A minibinder against the sulfur carrier protein ThiS

The starting design is an 87-residue helical minibinder that lays its third helix across the strands of ThiS, a bacterial sulfur carrier protein, with its second helix and C-terminal loop adding to the interface. All structures and binding outcomes described here are computed, and none has been measured.

Target sequence: MQIKINGKMKNLEYSEISLKKLLYLLDMGDKGIAVELNGEIIRKDSFESTILKEGDVLEIVHIVGGG

Starting binder sequence: MRLVEVFRIMKNKADEALPGQQEFYRRLLERAEEIGEDGLSPDMREEISLATQILFLKIHRARADNPGKVRELRAILRENGLPVSIQ

At the centre, binder I54 sits against target A34, V35, E36, I41, E59 and V61. Around it, binder L50, A51, Q53 and L57 cover a largely hydrophobic patch that extends to target I63. Charges flank this patch: binder D43 and E46 pair with target R43 early in helix 3, while further along binder K58 and R61 pair with target E36 and E59, respectively. From helix 2, F24 rests on target E40 and I41, and Y25 hydrogen bonds to target E36. In the binder's loop, P83 and S85 form main-chain hydrogen bonds with target V64 and H62.

Every mutation is in the binder, and each mutant is made from and compared with the running best, initially this design.

I54Y+S85Q gives a large predicted loss. The mutant has no reliable modelled placement on the target, so there are no new contacts to read. A tyrosine may be too bulky for the central site that I54 fills, although S85Q could also contribute.

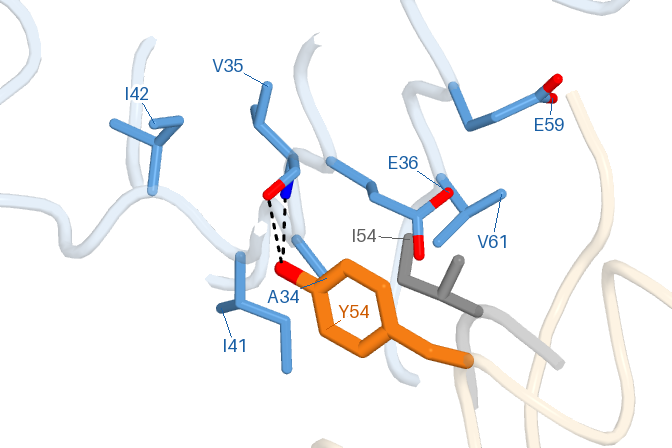
I54Y among target A34, E36, I41 and V61, with the old side chain gray, the new one orange and target residues blue. Each close-up shows one of several predicted models, with close polar atoms joined by dashes; a bond that most other predictions lack is treated as absent in the text.

F24Y+E46S is a poorer predicted binder than the start. Y24 keeps the ring's contacts with target E40 and I41, while S46 offers target R43 a hydrogen bond in place of a salt bridge. The missing charge is a plausible cost, as is a new hydroxyl near a hydrophobic surface.

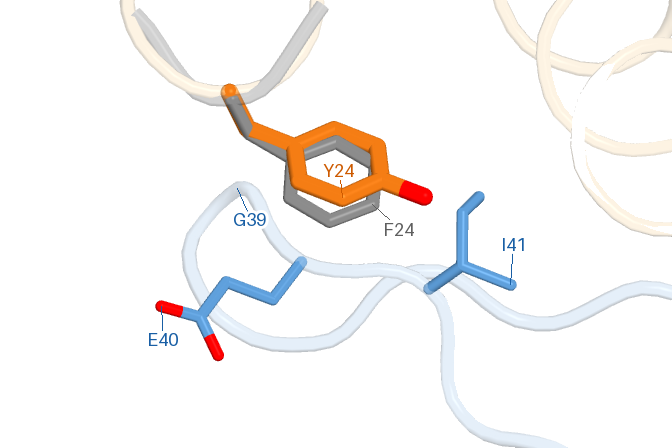
F24Y beside target G39, E40 and I41.

With F24W+E46Y, predicted binding is reduced. W24 still lies on target E40 and I41, but Y46 only grazes target R43. Binder D43 also loses its backbone hydrogen bond to that arginine, and binder L50 and A51 leave target I41, with L50 picking up target I63. This suggests that helix 3 sits differently.

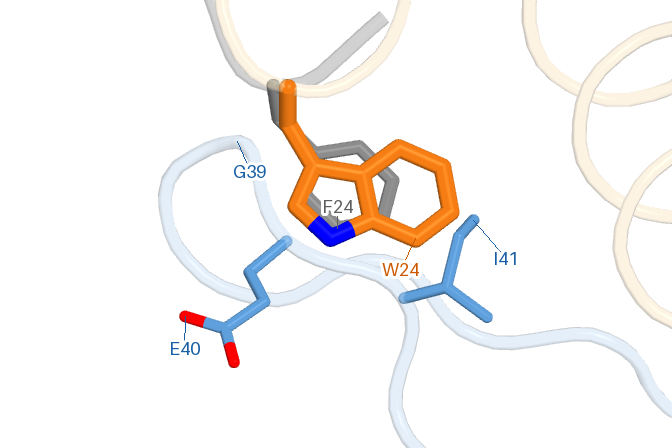
F24W next to target G39, E40 and I41.

E46D+R61H is predicted to be severely damaging, and no convincing complex emerges. In the starting design, binder R61 pairs with target E59, lies against target N6 and G7, and hydrogen bonds to the N6 backbone. A shorter, mostly neutral histidine is unlikely to do all that, though the shortened acid at binder position 46 cannot be excluded as a cause.

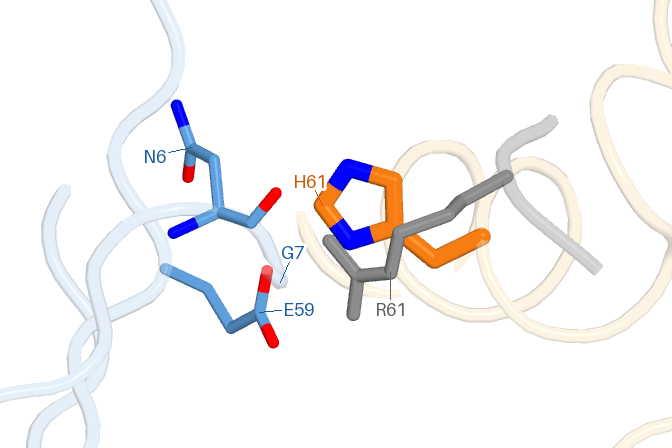
R61H with target N6, G7 and E59.

L50Q+S85L brings a predicted gain and becomes the running best. Q50 keeps target A34 but gives up target I41, and L85 makes the same main-chain bond to target H62 as serine did. Target R43 loses both its backbone hydrogen bond with binder D43 and its salt bridge with binder E46. These contacts do not explain the gain.

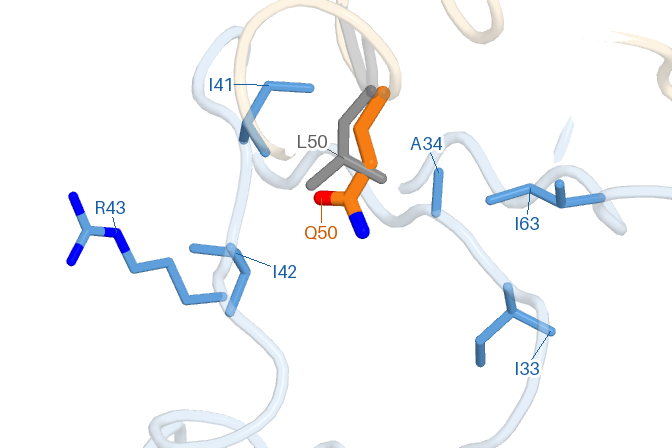
L50Q amid target A34, I41, R43 and I63.

Y25H+L85E reduces predicted binding relative to this new running best. H25 retains the hydrogen bond to target E36 but lacks tyrosine's packing against it. E85 keeps the main-chain bond to target H62 and adds contact with target V64. Either the smaller ring or a charge placed against valine could be responsible.

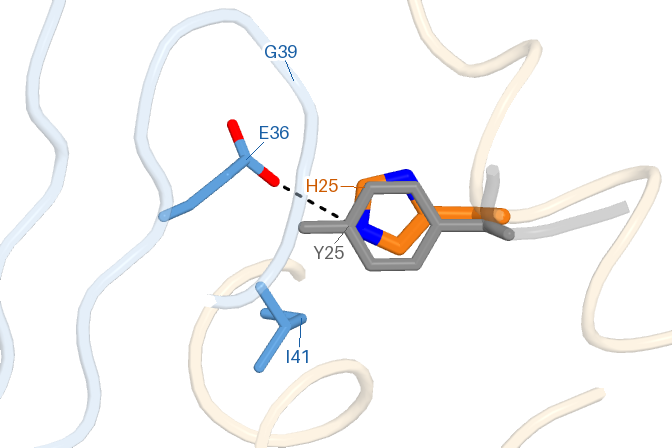
Y25H near target E36, G39 and I41.

Q53T+K58R comes out as a predicted loss. T53 still touches target I63, and R58 preserves the salt bridge to target E36, but lysine's packing against target E59 is gone. Charge alone may not be enough at binder position 58, and the branched threonine may also suit the helix less well.

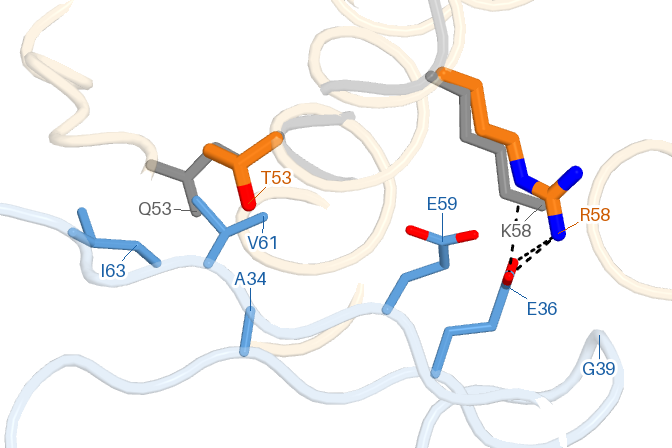
K58R and Q53T facing target E36, E59, V61 and I63.

Q50L+P83G is a much poorer predicted binder. The restored leucine contacts target A34 and I63, whereas G83 loses both the packing and the main-chain bond that proline made with target V64. Exchanging a rigid proline for glycine probably loosens the loop, but the mutant also undoes part of the earlier successful pair.

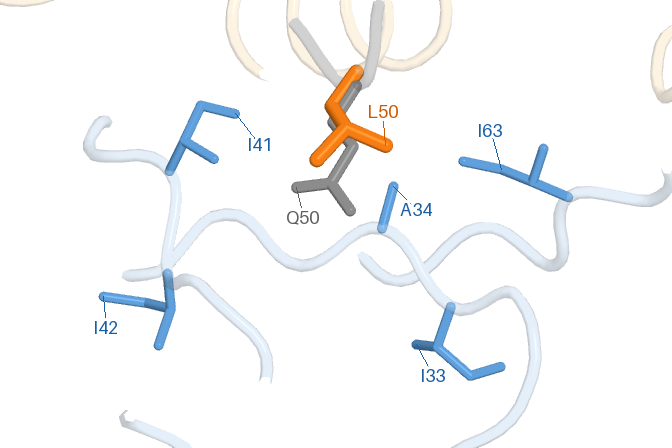
Q50L with target A34, I41 and I63.

For R61E+Q87G, predicted binding is reduced. E61 still touches target N6 but loses arginine's hydrogen bond and salt bridge, and it places a negative charge near target E59. Binder A51 also slips off target I41. Binder position 87 makes no lasting contact with either side chain, so the charge reversal is the likelier explanation.

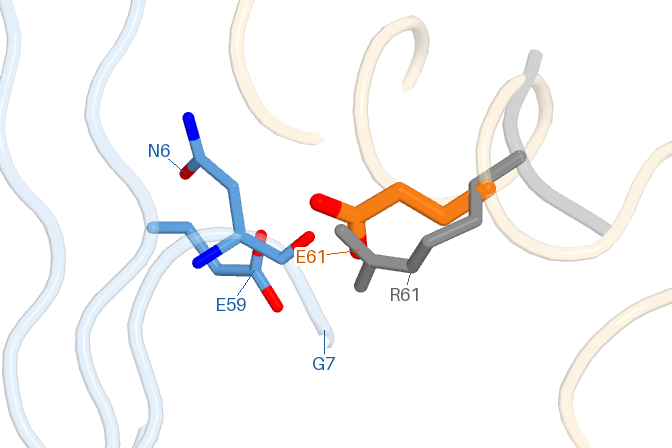
R61E beside target N6, G7 and E59.

D43W+Q53H is predicted to be advantageous, and both mutations join the running best. Binder D43 had been left with only marginal contact to target R43; W43 lies against it and recovers the backbone hydrogen bond. Binder E46 also packs against this arginine and regains its salt bridge. H53 stays on target I63, while binder V84 loses target V61 and binder L85 loses its main-chain bond to target H62. A broad aromatic ring is a good partner for arginine, which may explain the gain, though histidine's share is unknown.

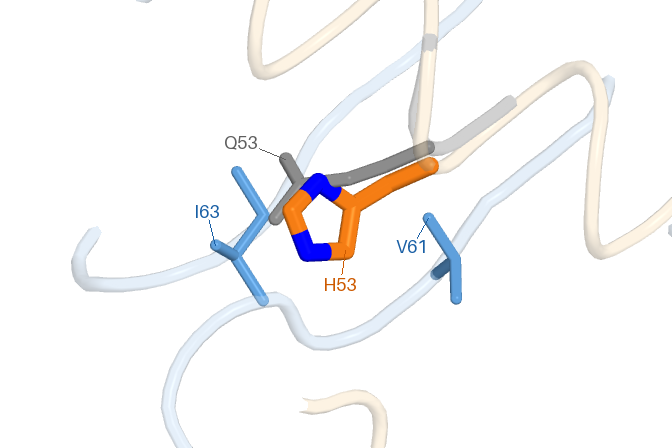
Q53H alongside target V61 and I63.

E46D+K69V improves predicted binding and is carried forward as the running best. D46 holds the salt bridge to target R43 without glutamate's additional packing. Binder position 69, in helix 4, has no persistent target contact before or after. A shorter acid might cost less flexibility to fix in place, but the contacts do not show which mutation helps. E46D also appeared in the damaging pair with R61H, which now points more toward the histidine, albeit in a different background.

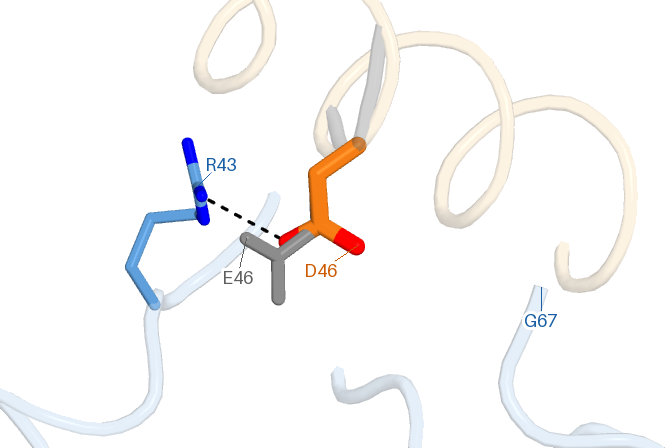
E46D with target R43 and G67.

L57R+R61Y produces a large predicted loss. Binder L57 lay against target E59 and V61; R57 keeps the valine contact, forms a salt bridge with the glutamate and hydrogen bonds to target N6. Binder L85 regains its bond to target H62, but Y61 no longer engages the target. An arginine moved one helical turn apparently cannot replace the original leucine and arginine together, even when it finds similar partners.

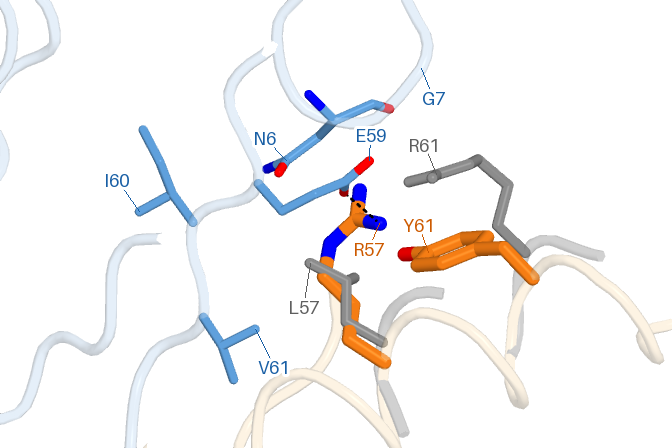
L57R and R61Y near target N6, G7, E59 and V61.

F24Y+P83G is a poorer predicted binder. Y24 again contacts target E40 and I41. This time G83 keeps the main-chain bond to target V64 and loses only the packing, while binder L85 recovers its bond to target H62. The result fits a role for the proline ring beyond backbone pairing, with the tyrosine hydroxyl another possible cost.

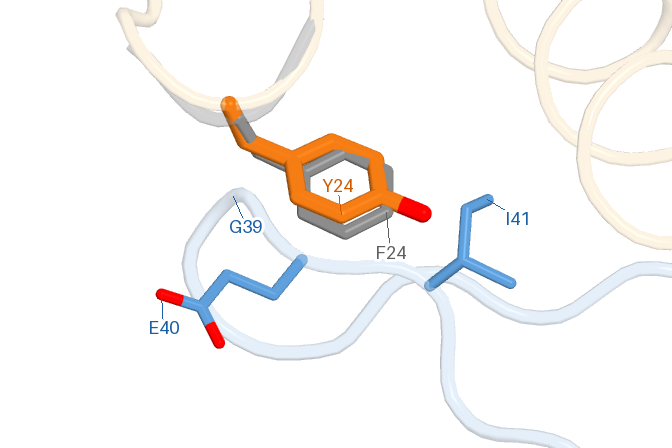
F24Y against target G39, E40 and I41.

With L57Y+K58N, predicted binding is sharply reduced, and the binder's position becomes uncertain. Presumably tyrosine crowds the place leucine held on target E59 and V61, or the short, neutral asparagine cannot replace lysine's salt bridge to target E36, or both.

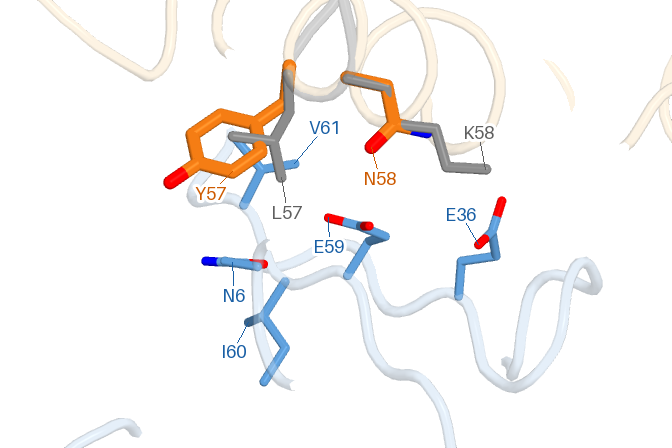
L57Y and K58N, laid onto the earlier design's pose, with target N6, E36, E59 and V61.

F24W+I54V is predicted to be tolerated, with essentially no change, and the running best stays as it is. W24 keeps target E40 and I41. The smaller V54 retains target A34, E36, I41 and E59 but no longer reaches target V35 or V61, and binder P83 loses its main-chain bond to target V64. The central site may accept a smaller branched side chain, or the larger ring may compensate for it.

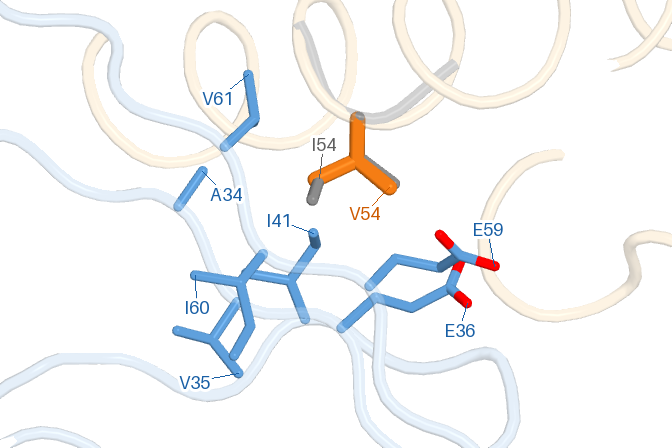
I54V among target A34, V35, E36, I41, E59 and V61.

R61E+I86V is predicted to be strongly damaging. Binder position 86 only brushes target V61 with either side chain. E61 again keeps some contact with target N6 while turning attraction to target E59 into likely repulsion. Both mutants carrying this reversal fare poorly with a peripheral partner mutation, which strengthens the case for arginine.

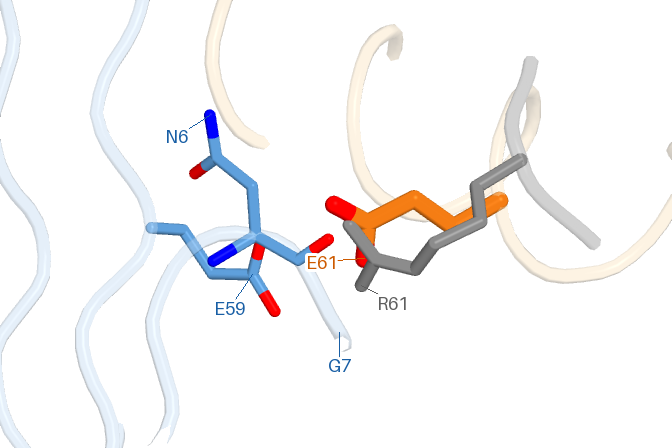
R61E facing target N6, G7 and E59.

K58A+L85V leads to a large predicted loss, with no dependable model of the complex. Alanine cannot reproduce lysine's salt bridge to target E36 and is unlikely to reach target E59. Valine may also fit less well where binder L85 lay against target H62 and V64, so the cause is not isolated.

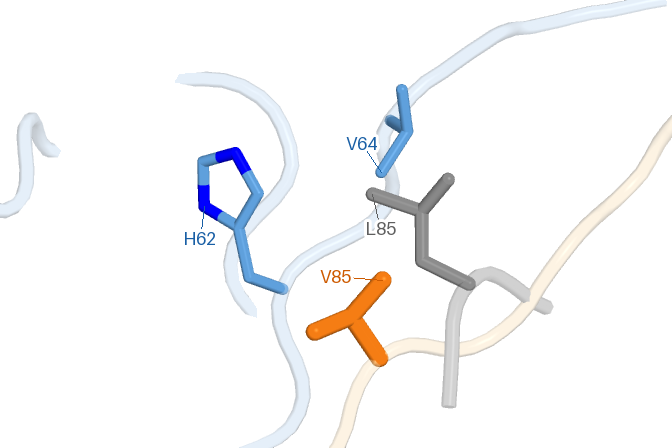
L85V beside target H62 and V64.

W43D+H53R makes a far poorer predicted binder. D43 forms a salt bridge with target R43, but tryptophan's packing and backbone hydrogen bond disappear, as does the salt bridge from binder D46. R53 remains on target I63, bringing a charge to a hydrophobic neighbour. Binder V84 and L85 recover their earlier contacts with target V61 and H62, evidently without making up the difference.

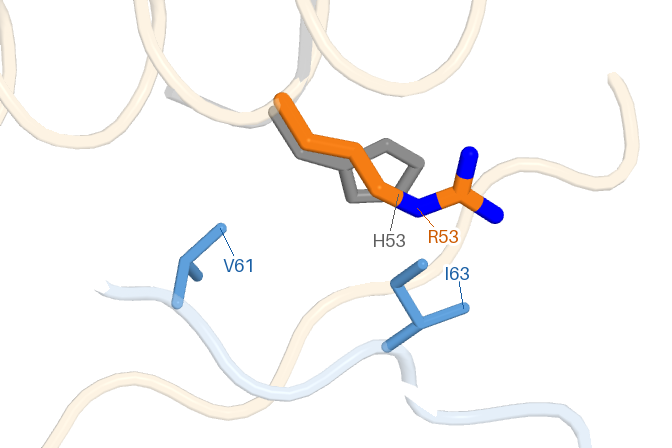
H53R next to target V61 and I63.

F24Y+Y25H reduces predicted binding. Y24 stays on target E40 and I41, while H25 again hydrogen bonds to target E36 without packing against it. Binder D46 also loses its salt bridge to target R43. Each mutation has appeared only in losing pairs, which suggests that the original rings suit helix 2 better.

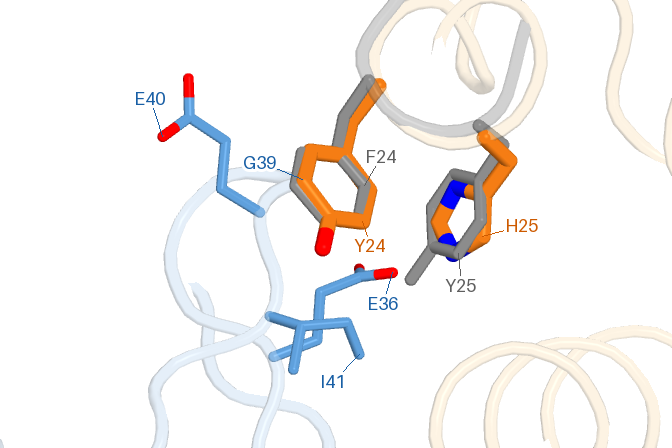
F24Y and Y25H with target E36, G39, E40 and I41.

The best design overall is the one reached with E46D+K69V. It carries D43W+E46D+L50Q+Q53H+K69V+S85L relative to the start, is a far better predicted binder, and has a confidently modelled interface.

Final binder sequence: MRLVEVFRIMKNKADEALPGQQEFYRRLLERAEEIGEDGLSPWMRDEISQATHILFLKIHRARADNPGVVRELRAILRENGLPVLIQ

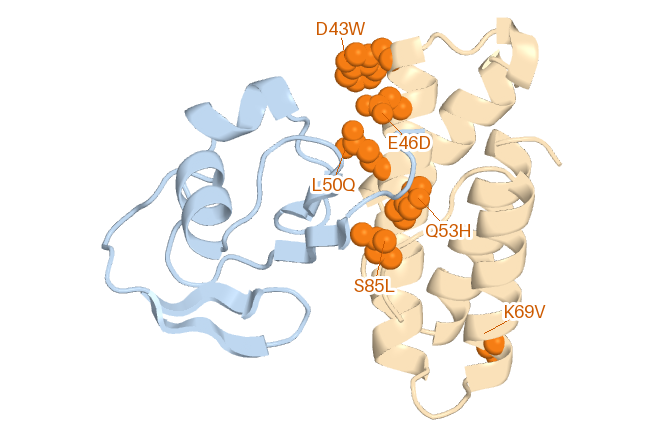
The whole final complex, with the target pale blue, the binder pale orange and side chains that differ from the start shown as orange spheres.

Since mutations came in pairs, preferences at single positions are inferences. The predictions favor a helix with compact hydrophobic side chains, A51, I54 and L57, over the target surface around I41 and V61. Beside them they favor long positive side chains: binder K58 for target E36, and binder R61 for target E59 and the N6 loop. Target R43 is best served by an aromatic and an acid, binder W43 and D46, while binder Q50 and H53 show that polar side chains can cover target A34 and I63. Binder F24 and Y25 supply rings for target E40, I41 and E36, and binder P83 and L85 supply nonpolar packing along target H62 and V64.

The predictions disfavor mutants that put tyrosine at binder position 54 or 57, replace K58 or R61, or bring an acid up to target E59. They also argue against glycine at binder position 83, tyrosine at 24 and histidine at 25.